# Mutating a nanobody against an acyl-CoA thioesterase

The target is an acyl-CoA thioesterase from Alphaproteobacteria.

Target sequence: MTALATSFETAFLHTQAVEEDDIDFMGHVNNLVYLRWAGEMAERHWQAVASDDLQAAGLWVVLRHEIDYLRELKRGEEVELRTWVDPVKGVRCPRHVDIRKAGADKPSARVLTTWTFIDAETHRPKRLPPEMKALFGM

Starting nanobody, numbered sequentially along the chain: QVQLQESGGGLVQPGGSLRLSCAASGDVVKIKLMGWYRQSPGKQRELVATITSSGFIDHVYSVKGRFTISRENAKNAWYLQMNSLKPEDTGVYYCHAVLSRSVHSWGQGTQVTVSS

Folding the sequences together gives this model.
Amino acid sequence: MTALATSFETAFLHTQAVEEDDIDFMGHVNNLVYLRWAGEMAERHWQAVASDDLQAAGLWVVLRHEIDYLRELKRGEEVELRTWVDPVKGVRCPRHVDIRKAGADKPSARVLTTWTFIDAETHRPKRLPPEMKALFGM
Amino acid sequence: QVQLQESGGGLVQPGGSLRLSCAASGDVVKIKLMGWYRQSPGKQRELVATITSSGFIDHVYSVKGRFTISRENAKNAWYLQMNSLKPEDTGVYYCHAVLSRSVHSWGQGTQVTVSS
């Protein structure tokens, strides 16, 4: 079992094209699309690392999104999406997503989402089991 | 292809609660995301909450803390628990299943009316 990525340098990477449904009337990626991509990155990363048992045991709920809109992305561009996590703070699990044009040295957007893990049946906050703490490098 | 049936709507006073249900049949294992939407009179249908098949949940700001989306895999059912209801929550509530970017289904809707 591989741990979750914990830095930009070791981030979980996904590359995709800007699609027509992502584009506003100005030909640029819609601001809300960045948040959708960030959520999809959290899901991909979790699915790639967490066991089936761990994925069945709980649900991830968004508590807060923070996003910096830095540079536009345009029709036809390839996008690099990188995600990593910070150490868990109580029940709060911070996740970063860096979104940039492929090959760029500067981001188009930076997203910080605070997630919490809840029990799938009771929906109450769940104490992180030892195997889950290990995934966060703890 | 999936078929969706909502239930649980009704008339309730402000501050009250309702639990909506969405029963799914057909290719249910292919559902990647289930959402609840609502449509108030004279307005466009708007997203309320989503849950992915991998268990990632998001609620829109206006209902956060009051509404909770959930699922019961054994029954192929999804729920929207609505607490502290306000008159502005009045509308028709729809469940929406996404199987792929181009394949999705809507339920027929259930009416929720919040009034004194």
């Amino acid at each position: 079992m591989t741990a979750l990525a914990t830095s930009f340098e070791t981030a979980f990477l996904h590359t995709q094209a800007v699609e027509e449904d992502d584009i506003d009337f100005m030909g640029h990626v819609n601001n809300l699309v960045y948040l959708r991509w960030a959520g999809e990155m959290a899901e991909r990363h979790w699915q790639a690392v967490a066991s089936d048992d761990l994925q069945a045991a709980g649900l991830w709920v968004v508590l807060r999104h923070e996003i910096d809109y830095l540079r536009e992305l345009k029709r036809g561009e390839e996008v690099e999406l990188r995600t990593w996590v910070d150490p868990v703070k109580g029940v709060r699990c911070p996740r970063h997503v860096d979104i940039r044009k492929a090959g760029a040295d500067k981001p188009s957007a930076r997203v910080l989402t605070t997630w919490t893990f809840i029990d799938a049946e009771t929906h109450r906050p769940k104490r992180l089991p030892p195997e889950m703490k290990a995934l966060f490098g703890m | 292809q999936v078929q969706l049936q909502e239930s649980g709507g009704g008339l309730v006073q402000p501050g009250g609660s309702l639990r909506l249900s969405c029963a799914a049949s057909g290719d249910v294992v292919k559902i990647k995301l289930m959402g609840w939407y609502r449509q108030s009179p004279g307005k466009q249908r708007e997203l309320v909450a989503t849950i992915t098949s991998s268990g990632f949940i998001d609620h829109v700001y206006s209902v956060k803390g009051r509404f909770t989306i959930s699922r019961e895999n054994a029954k192929n059912a999804w729920y929207l628990q609505m607490n502290s209801l306000k008159p502005e929550d009045t509308g028709v509530y729809y469940c929406h299943a996404v199987l792929s970017r181009s394949v999705h289904s809507w339920g027929q809707g259930t009416q929720v009316t919040v009034s004194s």

All structures and binding outcomes here are computed predictions, not laboratory measurements.

## Round 1: M34V

M34V likely favors complex formation. Neither methionine nor valine at this position in the binder's CDR1 keeps a steady contact with the target, so contacts do not explain the gain. The mutation is carried forward.

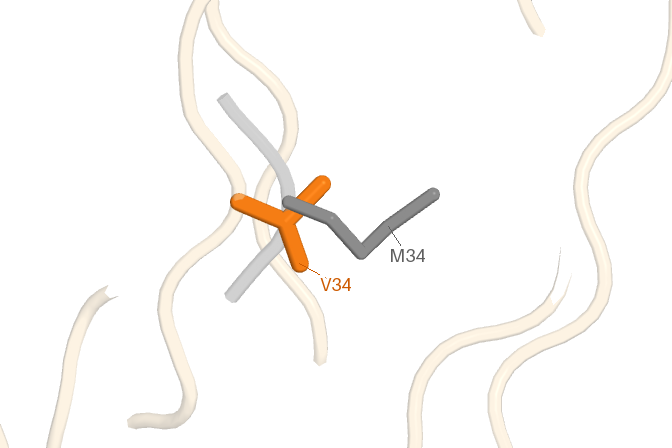
M34V has no target residue near enough to draw; close-ups show old side chains in gray, new ones in orange and target residues in blue. These views use one predicted model apiece and draw its polar contacts as dashes; the discussion ignores those that don't recur across predictions.

## Round 2: S54D, F56T, R101E

If the binder takes on these mutations, its engagement with the target will likely be severely impaired. In the best design so far, CDR2's Ser54 hydrogen-bonds to target Glu43, Phe56 nestles among target Trp46, Trp60 and Trp115, and CDR3's Arg101 forms a salt bridge with target Asp22.

The variant cannot be placed reliably and is dropped. Plausibly, the new carboxylates repel the target's acids, while threonine underfills the tryptophan pocket.

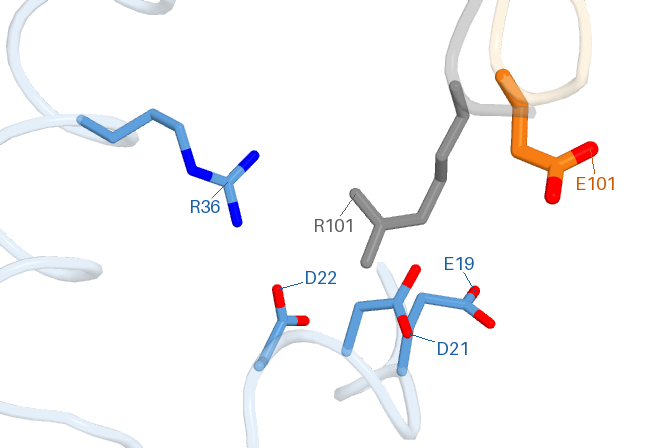
R101E is overlaid on the earlier pose, with target Glu19, Asp22 and Arg36.

## Round 3: R101S

The R101S variant is predicted to bind much worse and is set aside, with no dependable pose. Binder Arg101 rests against target Glu19 and pairs with Asp22, despite the nearby positive charge of Arg36. Short, neutral serine cannot form that salt bridge, which may matter in this particular background.

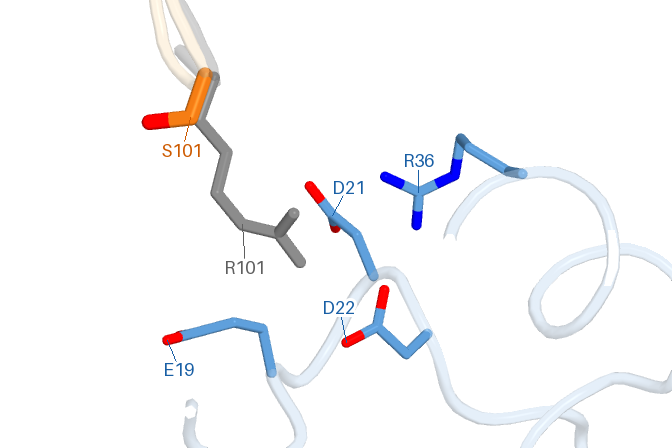
R101S is laid onto the earlier pose, beside target Glu19, Asp22 and Arg36.

## Round 4: F56Y, I57S, D58N

Assuming the binder acquires these mutations, the complex is expected to be far less stable, so none is kept. Binder Ile57 touches target Leu59 and Val61 and pairs its backbone with Trp60 and Val62, like a neighboring β-strand. Binder Asp58 hydrogen-bonds to target His65.

The new arrangement is uncertain, but serine offers less hydrophobic surface, tyrosine brings a hydroxyl to a largely nonpolar pocket, and asparagine removes a charge.

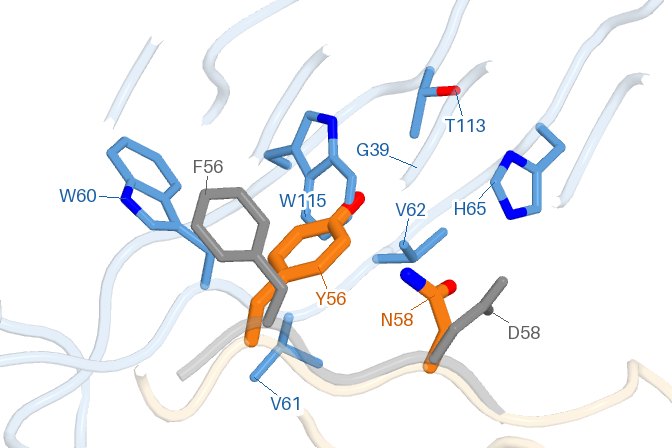
F56Y and D58N are superimposed on the earlier pose, near target Trp60, His65 and Trp115.

## Round 5: T52I, S53R, S54R

This trio likely disfavors complex formation and is discarded. Binder Thr52 and Ser54 both hydrogen-bond to Glu43 on a target helix, while Ser53 only grazes it. No reliable pose emerges; losing small hydroxyl side chains and adding bulk may outweigh any attraction between arginine and glutamate.

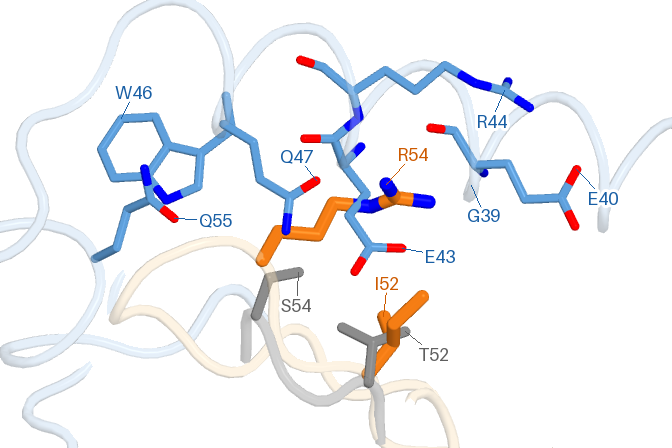
S54R and T52I are placed on the earlier pose, by target Glu43, Arg44 and Gln47.

## Round 6: S54G, F56G, R101I

With these mutations, engagement will likely be greatly impaired, and the best design so far stands. The binder gives up side chains serving target Glu43, the tryptophan pocket and Asp22 all at once. Emptying the pocket is a plausible cost, though the pose is unresolved and no mutation is isolated.

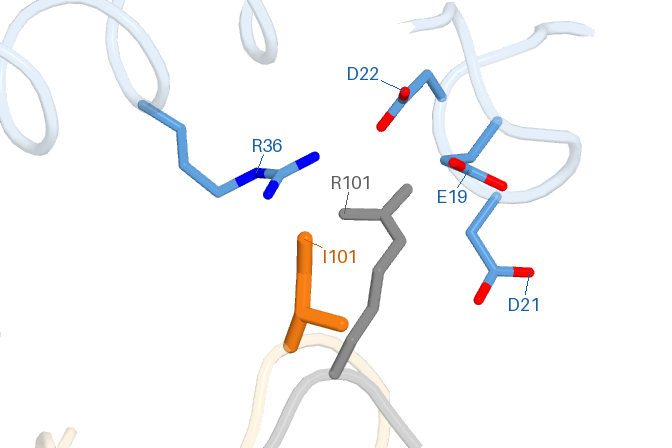
R101I is overlaid on the earlier pose, near target Glu19, Asp22 and Arg36.

## Round 7: S54G, D58N, H104G

This variant is modelled as a much weaker binder and is not kept. It removes the Ser54 hydroxyl that bonds to target Glu43 and neutralizes Asp58 beside target His65; binder His104 has no steady contact to lose. Two glycines could also loosen the loops, but without a trustworthy pose the cause stays open.

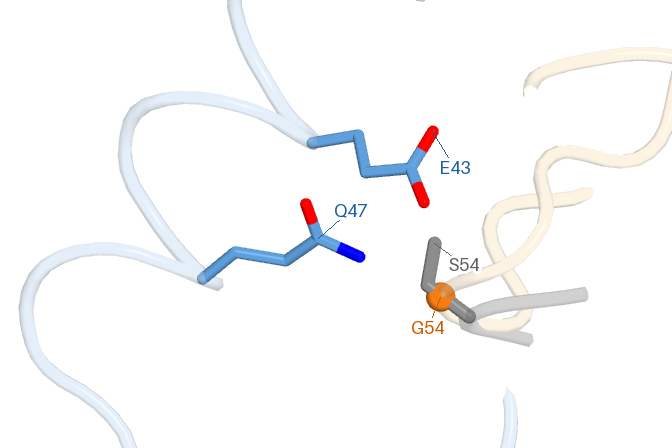
S54G is shown with target Glu43 and Gln47.

## Round 8: F56W

Should the binder acquire F56W, the predicted complex will be far less stable, so Phe56 stays. Its ring fits against target Ala42, Glu43 and the pocket tryptophans, whereas the variant finds no convincing placement. Tryptophan is also aromatic, so its greater size is the likely problem.

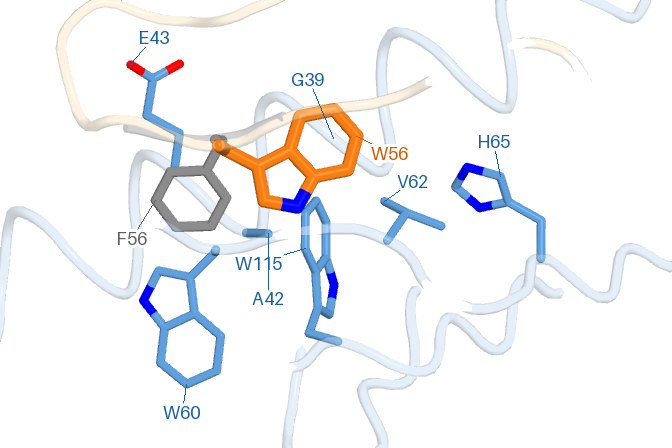
F56W is laid onto the earlier pose, among target Ala42, Trp60 and Trp115.

## Round 9: F56R, I57V, D58L

These mutations likely disfavor complex formation strongly and are dropped. The new contacts are uncertain, but arginine would bring length and charge into the hydrophobic pocket. Valine would offer less surface to target Leu59 and Val61, and leucine's side chain cannot hydrogen-bond to target His65.

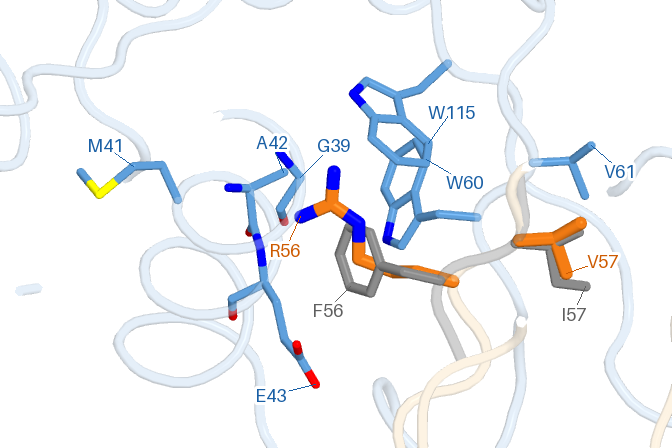
F56R and I57V are superimposed on the earlier pose, with target Trp60, Val61 and Trp115.

## Round 10: L33F, S54G, R101N

If the binder takes on this set, its engagement will likely be greatly enhanced, and all three mutations are carried forward. Binder Phe33 lies against target Arg36, where Leu33 has no steady partner. Gly54 bonds to target Glu43 through its backbone, and Asn101 makes no lasting contact.

Elsewhere in the binder, Ser53 gains a hydrogen bond to target Glu43 as Thr52 loses its packing there, while Val98 meets target Arg36 and Ser102 meets target Glu19. The Arg101 salt bridge is therefore dispensable here, perhaps because new contacts and reduced repulsion from Arg36 compensate. No single mutation can take the credit.

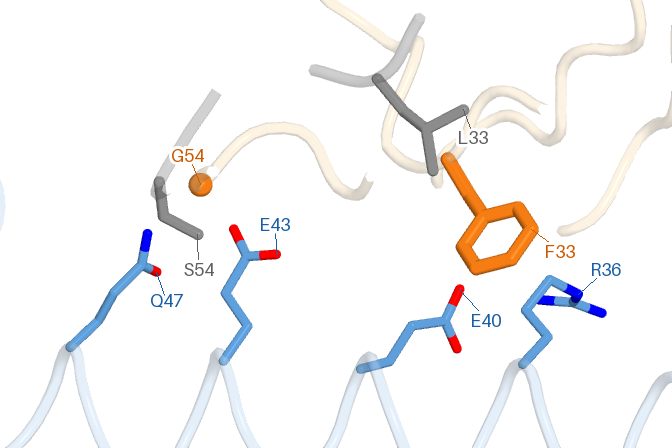
S54G and L33F appear with target Arg36, Glu40, Glu43 and Gln47.

## Round 11: F56L

The F56L variant is predicted to bind worse than the best design so far and does not replace it. Leucine still reaches target Ala42 and the tryptophans but misses Glu43.

Among other shifts, binder Gly54 gains a backbone hydrogen bond to target Trp46, while CDR3 loses contacts with target Arg36, Glu19 and Asp21. The cost may thus lie partly outside the pocket.

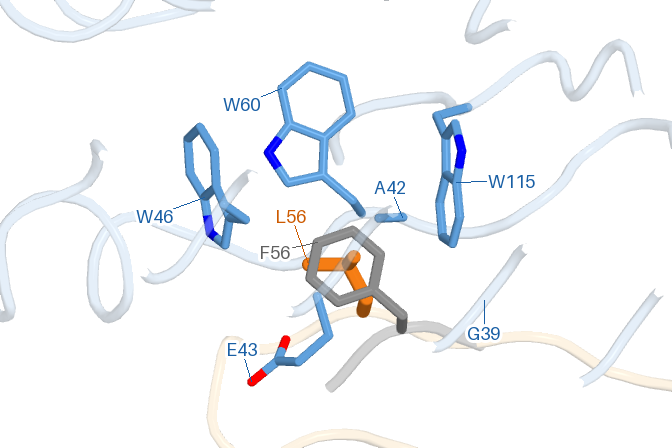
F56L is shown among target Ala42, Glu43, Trp46, Trp60 and Trp115.

## Round 12: V28I, F56L, V98R

Assuming the binder acquires these three, the complex is expected to be more stable, and all are kept. Binder Arg98 retains valine's contact with target Arg36, despite their like charges, and adds a salt bridge to target Glu40. Leu56 sits in the pocket as in round 11, and position 28 has no steady contact before or after.

Binder Asn101 gains a hydrogen bond to target Gln16, although Phe33 leaves target Arg36 and His104 loses its backbone bond and packing with target Asp21. Since F56L alone is unfavorable, the gain seems to need one or both companions. The salt bridge is a plausible source, but it is not isolated.

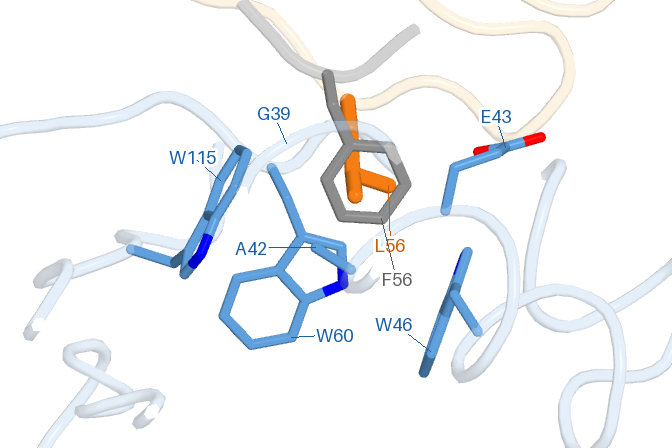
F56L appears with target Ala42, Trp46, Trp60 and Trp115.

## Round 13: T52N, R98K, N101L

This combination likely disfavors complex formation heavily and is discarded, its pose uncertain. Leucine cannot reproduce the polar bonding of binder Asn101 with target Gln16, Glu19 and the Ala17 backbone. Lysine keeps its charge at 98 and asparagine stays polar at 52, but their shapes may suit target Glu40 and Glu43 less well.

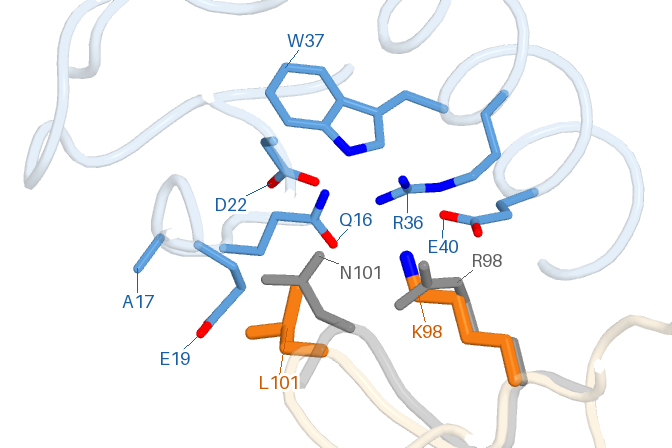
N101L and R98K are overlaid on the earlier pose, near target Gln16, Glu19, Arg36 and Glu40.

## Round 14: L56S, I57S, S102N

With these mutations, engagement will likely be sharply impaired, so the best design so far remains. No placement is reliable, but two serines would strip away hydrophobic contact with the target's pocket and adjoining strand. Binder Ser102 only brushes target Glu19, so its replacement may matter less.

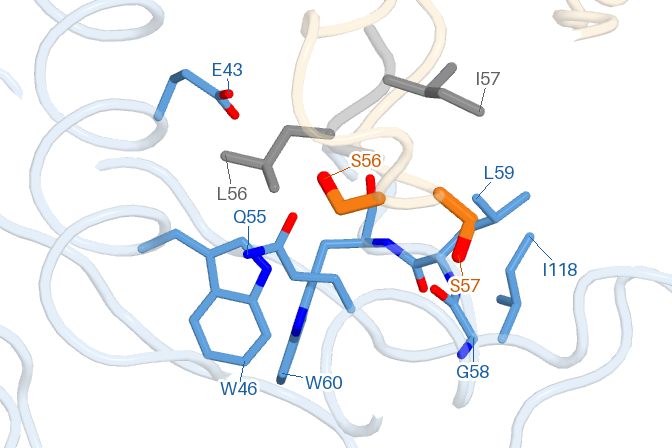
L56S and I57S are placed on the earlier pose, beside target Trp46, Leu59 and Trp60.

## Round 15: G55D, D58E, S102D

This variant is predicted to bind far worse, lacks a settled pose and is dropped. Binder Gly55 pairs backbone to backbone with target Trp60, a geometry that a side chain might disturb. The longer Glu58 could misalign with target His65, and Asp102 could repel target Glu19.

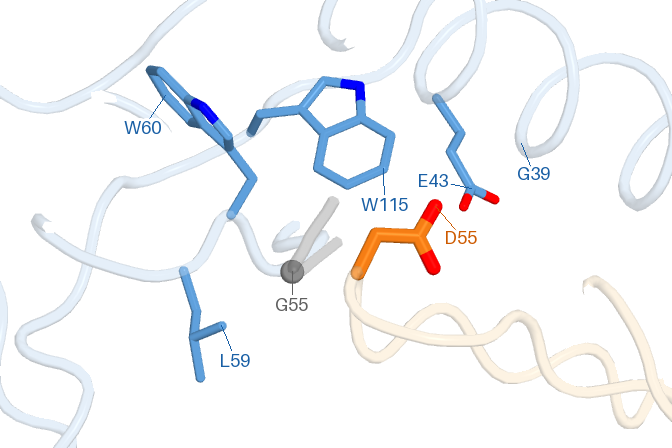
G55D is shown with target Glu43, Leu59 and Trp60.

## What this target wants from a binder

The overall best design comes from round 12 and is predicted to bind far better than the start, with a confidently modelled interface. It carries V28I, L33F, M34V, S54G, F56L, V98R and R101N.

Final sequence: QVQLQESGGGLVQPGGSLRLSCAASGDIVKIKFVGWYRQSPGKQRELVATITSGGLIDHVYSVKGRFTISRENAKNAWYLQMNSLKPEDTGVYYCHARLSNSVHSWGQGTQVTVSS

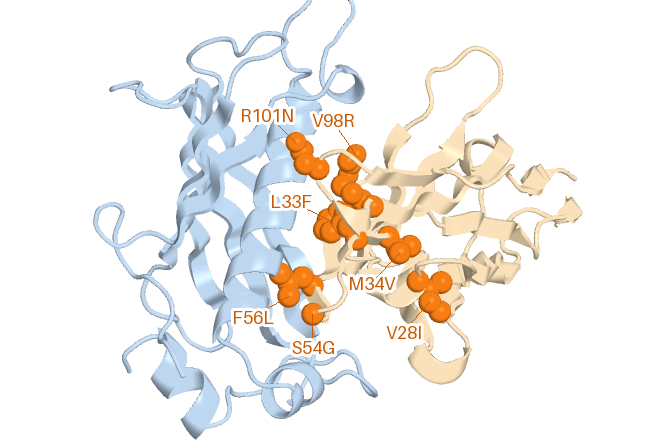
The final complex shows the target in pale blue, the binder in pale orange and the mutated side chains as orange spheres.

The predictions favor a CDR2 whose Gly55 and Ile57 pair their backbones with the target strand at Trp60 and Val62. Position 56 suits a hydrophobic side chain smaller than tryptophan: phenylalanine wins the direct comparison, although leucine serves in the final combination. Around this core, binder Thr52 and the Gly54 backbone hydrogen-bond to target Glu43, Asp58 to target His65, and framework Lys64 to the target strand.

In CDR3, the favored combination has Arg98 pairing with target Glu40 and a polar Asn101 bonding to target Gln16 and Glu19. In CDR1, Phe33 rests against target Glu40, and Val34 helps without steady contact.

The predictions disfavor oversized, charged or small polar residues at 56, serine at 57, bulk at 52–54, and added acids facing the target's carboxylates. Most of these warnings come from combined mutations, so each substitution is best judged alongside its neighbors.